# Shaping a minibinder against an Escherichia albertii DUF4431 protein

The surface covered on the target, a DUF4431 domain-containing protein from Escherichia albertii, centred on a loop bearing leucine and methionine, with charged residues nearby on a strand and a helix. The binder was a helical protein of 81 residues. All structures were generated by modelling, and the effects on binding were predicted from them, not measured.

Target sequence: MAASPGEGYWNGSLHHDPLFSTTLAKVALQREQRCAREGDTLSVTGLLHQKGEGKSAYWIITPDKPLFCVRDVDTRGRNWNRQLQLVLTADERSALRYLLDKSVVVGGDLFLALGDMHHTPLLLDNIFILT

Starting binder: GPVPLTNEQKKELFKLLVEEGEKEVKAGVRSLEELVDIMMRFVAERGIRVARELLEKILKPALKYLGEKHGDKRYYDIISQ

Predicted structure:
Amino acid sequence: MAASPGEGYWNGSLHHDPLFSTTLAKVALQREQRCAREGDTLSVTGLLHQKGEGKSAYWIITPDKPLFCVRDVDTRGRNWNRQLQLVLTADERSALRYLLDKSVVVGGDLFLALGDMHHTPLLLDNIFILT
Amino acid sequence: GPVPLTNEQKKELFKLLVEEGEKEVKAGVRSLEELVDIMMRFVAERGIRVARELLEKILKPALKYLGEKHGDKRYYDIISQ
Repeated sequence: MAASPGEGYWNGSLHHDPLFSTTLAKVALQREQRCAREGDTLSVTGLLHQKGEGKSAYWIITPDKPLFCVRDVDTRGRNWNRQLQLVLTADERSALRYLLDKSVVVGGDLFLALGDMHHTPLLLDNIFILT
Repeated sequence: GPVPLTNEQKKELFKLLVEEGEKEVKAGVRSLEELVDIMMRFVAERGIRVARELLEKILKPALKYLGEKHGDKRYYDIISQ
């Protein structure tokens, strides 16, 4: 049994849920109890893109399926989950630049914006590439 | 026991840890455990009571930012411990 494909966008990298209709009601309750939270390791499929240039540049992924539920984040804005900044070192950006502007599957640890250098409400840290 | 921090308080703590963490790494601290100990004392002196686990969770992004800001892998080396 897939653990929780729809669990507040926790992708757990690789689980599925066959009980979807009754499960939708149950998944909604589980999402309230099991929304993604800081420290969760997530898998995200989406478009990899660079914003800005030079020292101000940062990288984002635009998920194909935005996270539905994340604890402790302000969801009142319509764009709270539309982009996730990827926390990458300069060496990591250099190594991954061949993937810019392509759809990728990345894994990483979720955290919430803490400072002005964090340009999206949700970020992924400790990035690894799954495809 | 520790009082839960609001999001605004976490952001203020992050700023403090960036500033003080930079000073300590420049002063030669290279151990995550030692740096966390120093930061815990620093915040306690300012009346901020926070669980060690939460402080460490906020400190790691601060160190990663500092590593990028300075192009200095020693900040990353501390995180790896």

At the start, Lys11 and Phe14 on binder helix 1 and Pro61 and Tyr65 on helix 3 lay against the target's Leu114–His118 loop. Binder Lys64 and Glu68 formed salt bridges with target Asp125 and Arg93, respectively. Each variant was made from, and compared with, the best design so far, called the incumbent.

## 1. p.Tyr65Lys

In helix 3, p.Tyr65Lys brought a large predicted loss. Tyrosine had rested against target Met117, whereas the lysine variant could not be placed reliably. A flexible, charged side chain may have been a poor partner for the nonpolar methionine.

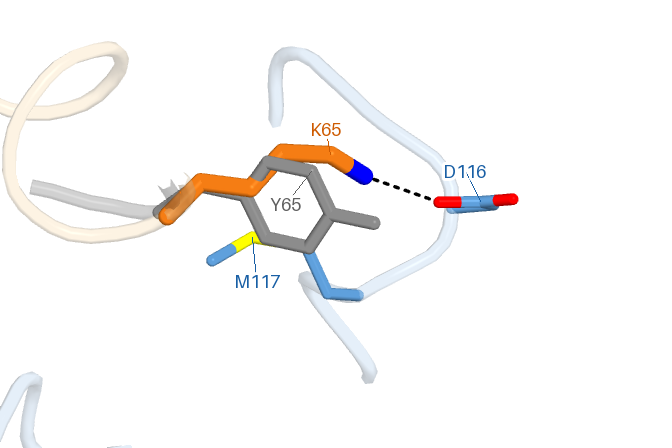
The p.Tyr65Lys change, with the old side chain in gray, the new one in orange, and target Asp116 and Met117 in blue. Throughout, dashed lines are the polar contacts of just the one model drawn; only those that persist from model to model count as bonds in the text.

## 2. p.Phe14Asn

A large predicted loss followed p.Phe14Asn in helix 1. The phenyl ring had spanned target Leu114, Gly115, Met117 and His118, and no dependable complex emerged without it. Small, polar asparagine probably could not replace that broad nonpolar face.

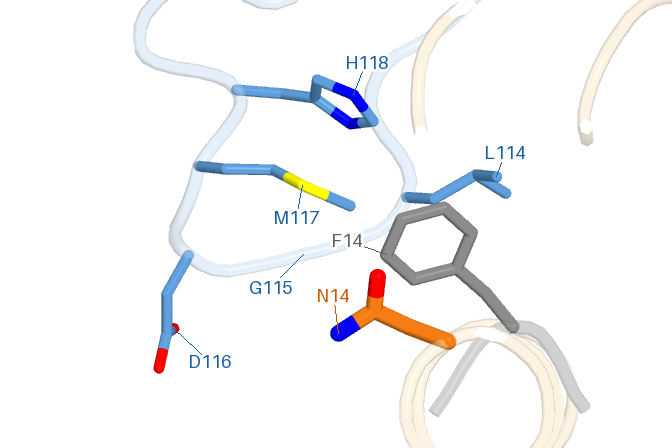
The p.Phe14Asn change beside target residues Leu114 to His118.

## 3. p.Phe14Pro

With p.Phe14Pro, the predicted loss was again large, and the binder's placement was uncertain. Proline removed the same aromatic contacts and, lacking a backbone amide hydrogen, may also have distorted helix 1.

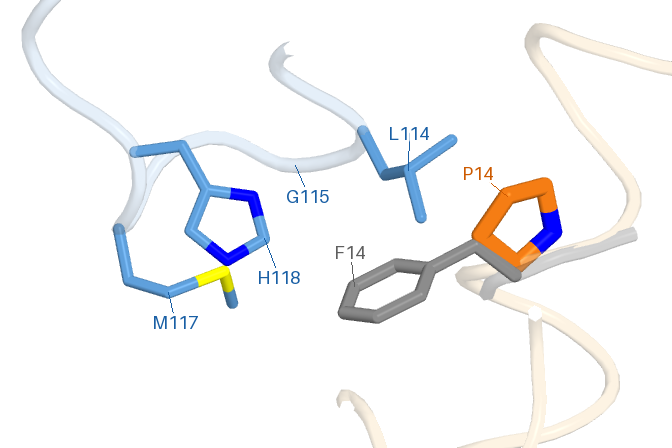
The p.Phe14Pro variant overlaid on the earlier pose, with target Leu114, Gly115, Met117 and His118.

## 4. p.Lys11Met

The helix 1 change p.Lys11Met produced a large predicted loss. Lysine had touched target Leu114, but the variant had no well-defined binding arrangement. Methionine ordinarily suits a leucine neighbour, so that contact did not explain the result.

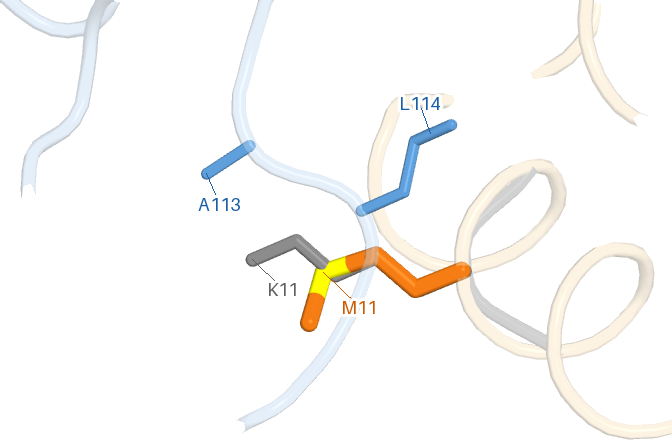
The p.Lys11Met variant superimposed on the earlier pose, near target Ala113 and Leu114.

## 5. p.Tyr65Leu

For p.Tyr65Leu, the prediction was a large loss. Leucine might have inherited tyrosine's contact with target Met117, yet no trustworthy pose was found. Nonpolar character alone was apparently insufficient here.

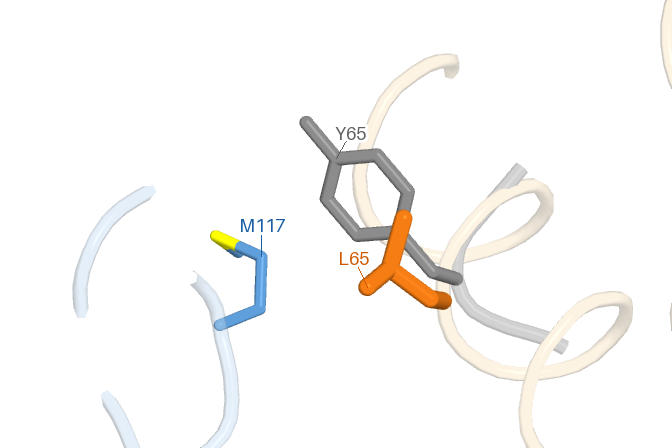
The p.Tyr65Leu change next to target Met117.

## 6. p.Lys64Arg

On helix 3, p.Lys64Arg gave a predicted loss. Arginine retained lysine's contact with target Val87 and its salt bridge to Asp125, but lost the packing against Asp125 and the hydrogen bond to Asn126. The charge was conserved, so the broader guanidinium group perhaps fitted less well.

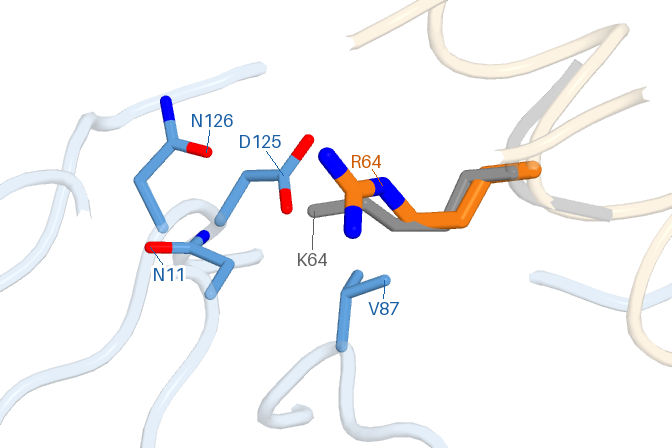
The p.Lys64Arg change among target Asn11, Val87, Asp125 and Asn126.

## 7. p.Pro61His

The helix 3 change p.Pro61His yielded a predicted gain and entered the incumbent. Proline had touched only Leu114 on the target, while histidine also reached Phe111 and Asp125. Its polar aromatic ring plausibly suited this mixed surface, and removing proline may have steadied the helix.

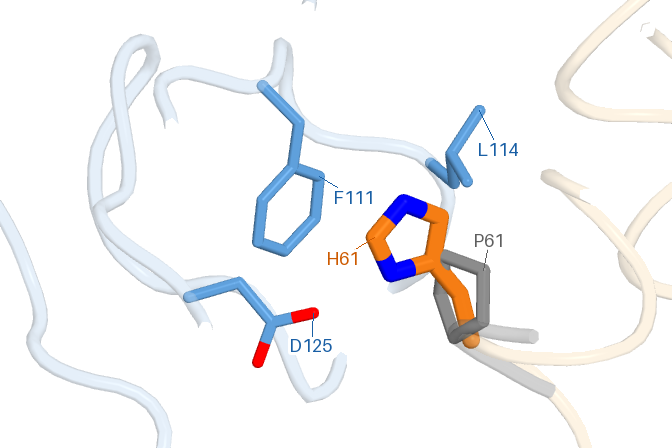
The p.Pro61His change with target Phe111, Leu114 and Asp125.

## 8. p.Tyr76Phe

In helix 4, p.Tyr76Phe led to a large predicted loss. Tyrosine had leaned on target Thr89, but phenylalanine found no lasting partner and the binder shifted. Binder Lys57, Ile58 and His61 picked up contacts, while Asn7 lost its hydrogen bond to the backbone of target Asp72 and Phe14 left target Met117 and His118. The tyrosine hydroxyl may have helped maintain the earlier orientation.

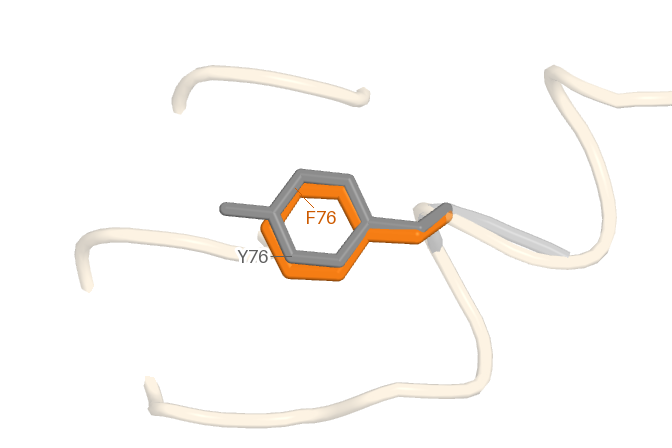
The p.Tyr76Phe change, with the old binder overlaid on the new pose and no target residue close enough to draw.

## 9. p.Lys11Glu

Reversing a charge through p.Lys11Glu caused a large predicted loss. Where lysine had met target Leu114, no reliable interface could now be modelled. Together with the methionine variant, this suggested that the positive charge mattered.

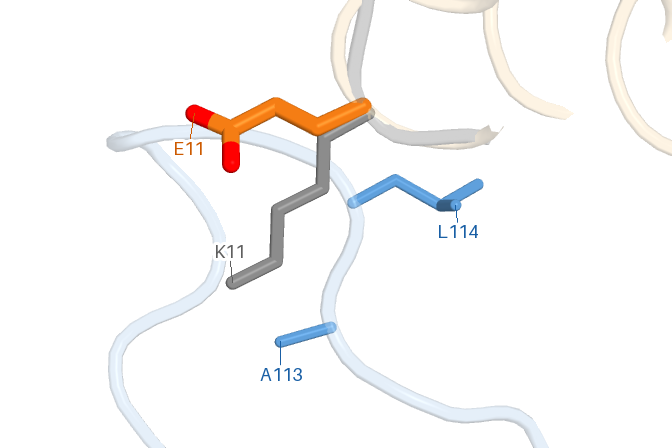
The p.Lys11Glu variant placed on the earlier pose, beside target Ala113 and Leu114.

## 10. p.Lys11Asn + p.Tyr76His

The pair p.Lys11Asn + p.Tyr76His came out as a large predicted loss. The original side chains had contacted target Leu114 and Thr89, respectively, and with these shorter replacements the binder's position was unresolved. Either change, or both, could have been responsible.

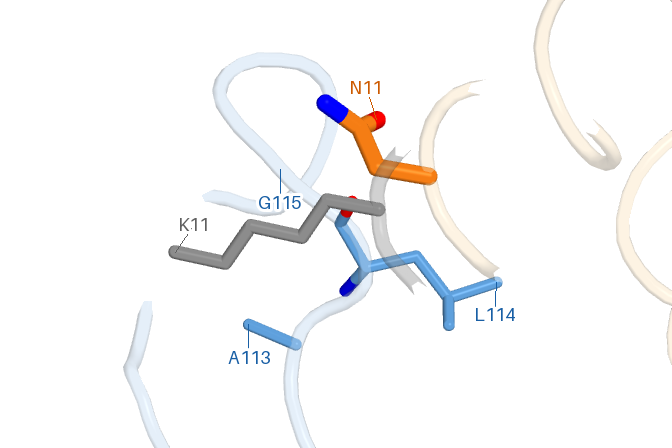
The p.Lys11Asn change near target Ala113, Leu114 and Gly115.

## 11. p.Lys64Trp

A predicted gain came with p.Lys64Trp, which was carried forward. Lysine's salt bridge to target Asp125 and hydrogen bond to Asn126 gave way to tryptophan contacts with Val87 and Met117, plus a hydrogen bond to the Leu88 backbone. The indole probably suited this site by combining a wide nonpolar face with a hydrogen-bond donor.

The binder also moved. Its Lys57 took over the bridge to target Asp125 and touched Phe111, and its Ile58 reached target Leu114. In exchange, binder Phe14, His61 and Glu68 parted from target Met117, Leu114 and Thr89, respectively.

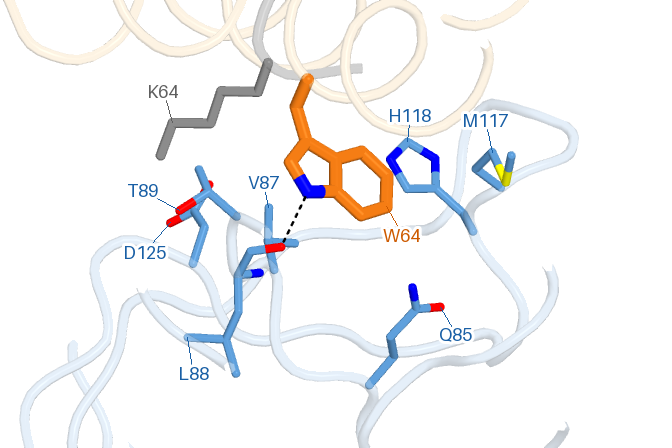
The p.Lys64Trp change amid target residues including Val87, Leu88, Met117 and Asp125.

## 12. p.Gly1Ser

At the binder's amino terminus, p.Gly1Ser left predicted binding essentially unchanged and was not retained. Neither residue at this loop position engaged the target consistently.

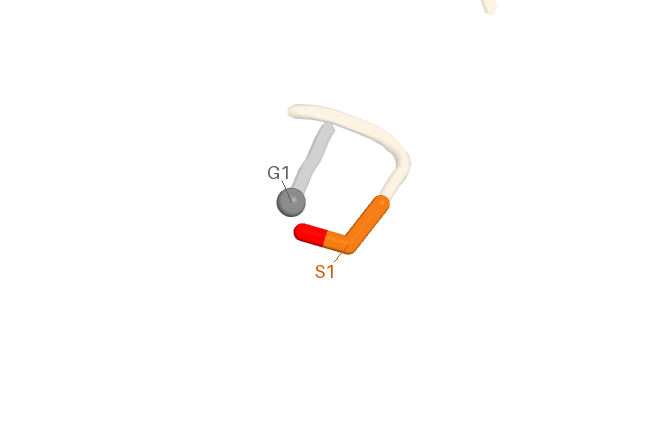
The p.Gly1Ser change, with no target residue near enough to show.

## 13. p.Tyr65Gln

The variant p.Tyr65Gln became the incumbent with a predicted gain. Tyrosine had by now lain against target Asp116 and Met117. Glutamine kept the Met117 contact and hydrogen-bonded to the backbone of both residues. Binder Lys69 gained a salt bridge to target Asp116 and contact with Met117, although binder Lys57 lost its bridge to target Asp125.

A neutral amide seemed well matched to the loop's backbone. Lysine and leucine lacked that group, though both had been tried in the starting design.

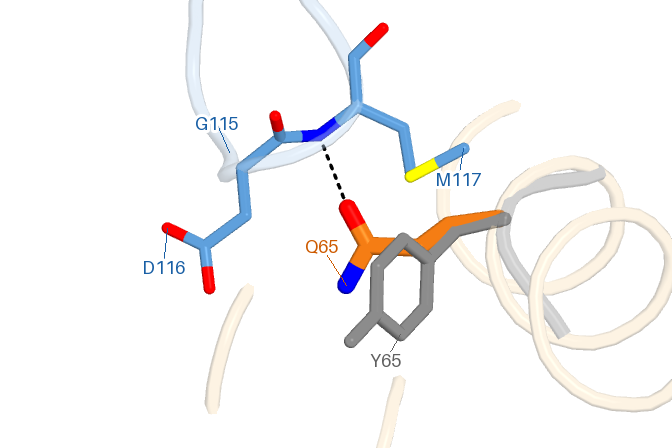
The p.Tyr65Gln change alongside target Gly115, Asp116 and Met117.

## 14. p.Ile58Met + p.Gln65Phe

Combining p.Ile58Met + p.Gln65Phe in helix 3 resulted in a large predicted loss. Methionine preserved isoleucine's contact with target Leu114. Phenylalanine still touched target Met117 but could not make glutamine's hydrogen bonds. Binder Glu68 and Lys69 also lost contacts with that loop, while Phe14 and Lys57 regained earlier ones. The missing hydrogen bonds were a plausible cause, but neither change was tested alone.

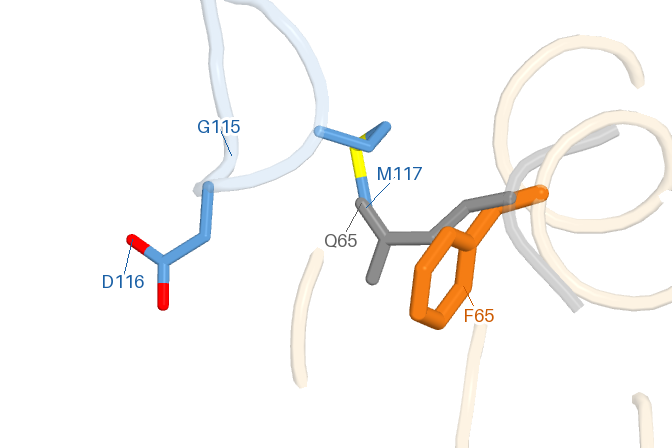
The p.Gln65Phe change facing target Gly115, Asp116 and Met117.

## 15. p.Phe14Tyr + p.Glu68Lys

The predicted loss from p.Phe14Tyr + p.Glu68Lys was large. Tyrosine kept phenylalanine's contacts with target Leu114, Gly115 and His118. On helix 3, lysine replaced glutamate's salt bridge to target Arg93 with a hydrogen bond to the Ala57 backbone, and binder Lys10, Trp64 and Lys69 lost interactions with the target loop. A positive charge near the arginine was probably unfavourable, although the tyrosine could have contributed too.

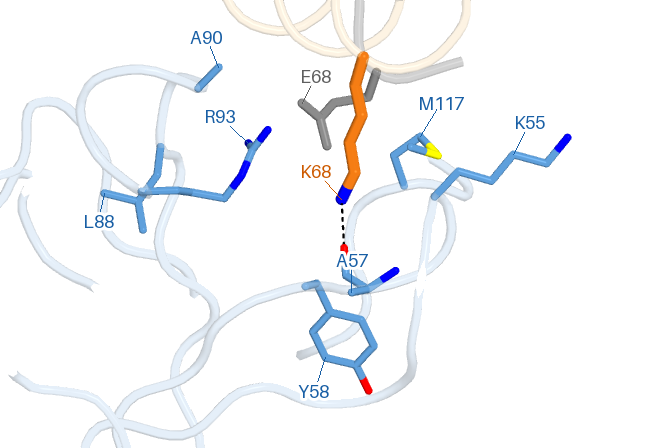
The p.Glu68Lys change with target residues including Ala57, Arg93 and Met117.

## 16. p.Val18Glu + p.Lys57Arg

Together, p.Val18Glu + p.Lys57Arg delivered a predicted gain, and both joined the incumbent. Position 18 in helix 1 had no persistent target contact before or after. In helix 3, arginine kept lysine's contact with target Phe111, hydrogen-bonded to the backbones of Asp109 and Leu110, and formed a salt bridge with Asp125. Binder Trp64 and Tyr76 also reached target His118 and Ala90, respectively. Arginine's multiple donors offered a likely explanation, but its effect was not separated from that of Glu18.

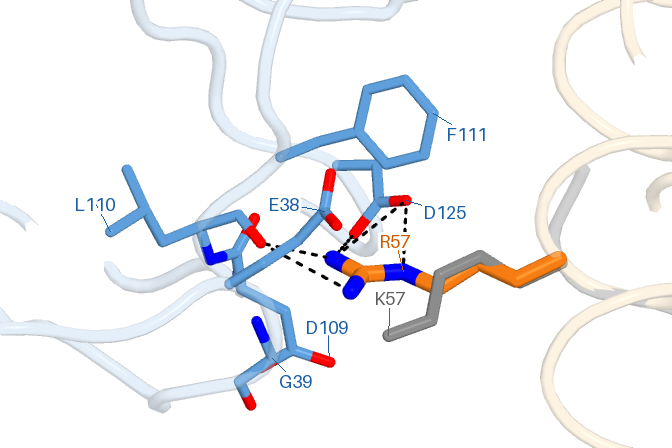
The p.Lys57Arg change among target residues including Asp109, Leu110, Phe111 and Asp125.

## 17. p.Lys73Asn

The helix 4 change p.Lys73Asn was predicted to be about neutral, so the incumbent stayed. Lysine's salt bridge to target Asp91 disappeared, and asparagine made no stable contact in its place. That bridge apparently contributed little.

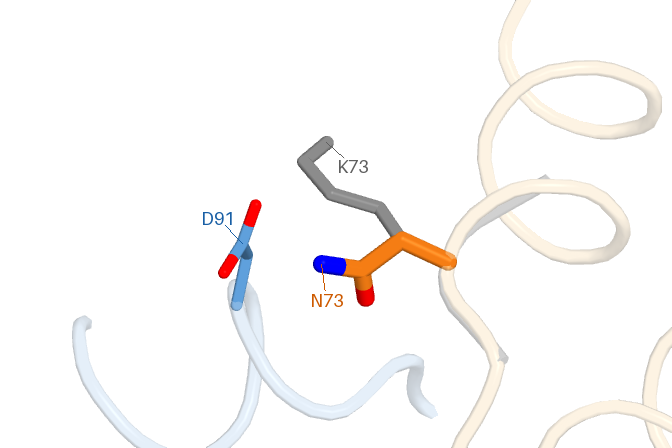
The p.Lys73Asn change near target Asp91.

## The final design and what the predictions favor

The best design was variant 16, carrying p.Val18Glu + p.Lys57Arg + p.Pro61His + p.Lys64Trp + p.Tyr65Gln. It showed a large predicted gain over the start, with a confidently modelled interface.

Final binder: GPVPLTNEQKKELFKLLEEEGEKEVKAGVRSLEELVDIMMRFVAERGIRVARELLERILKHALWQLGEKHGDKRYYDIISQ

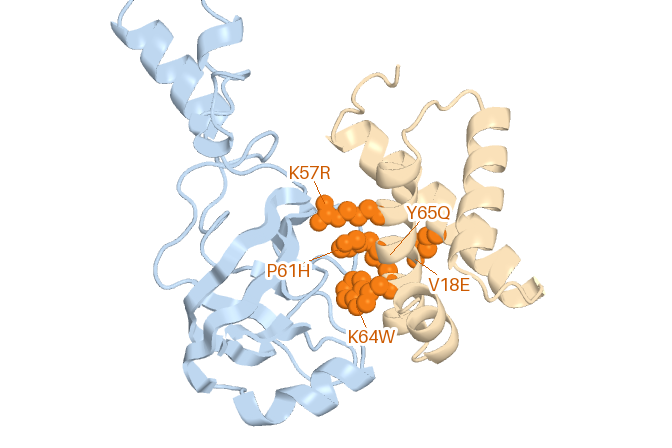
The final complex, with the target in pale blue, the binder in pale orange, and side chains that differ from the start as orange spheres.

The predictions favored a binder whose helix 3 combined packing with hydrogen bonds to the target's backbone. That meant an indole at position 64 for target Val87, Leu88 and Met117, and a neutral amide at 65 for target Asp116 and Met117. Histidine suited position 61, where it finally hydrogen-bonded to target His118 and Asp125. Arginine at 57, facing target Asp125, and glutamate at 68, facing target Arg93, also appeared favorable, though the evidence came from paired changes.

On the binder's other helices, the predictions favored keeping Lys11 and aromatic Phe14 against target Leu114, and Tyr76 against target Thr89. They argued against removing the positive charge at 11, the ring at 14 or the hydroxyl at 76, and against arginine at 64 or lysine and leucine at 65.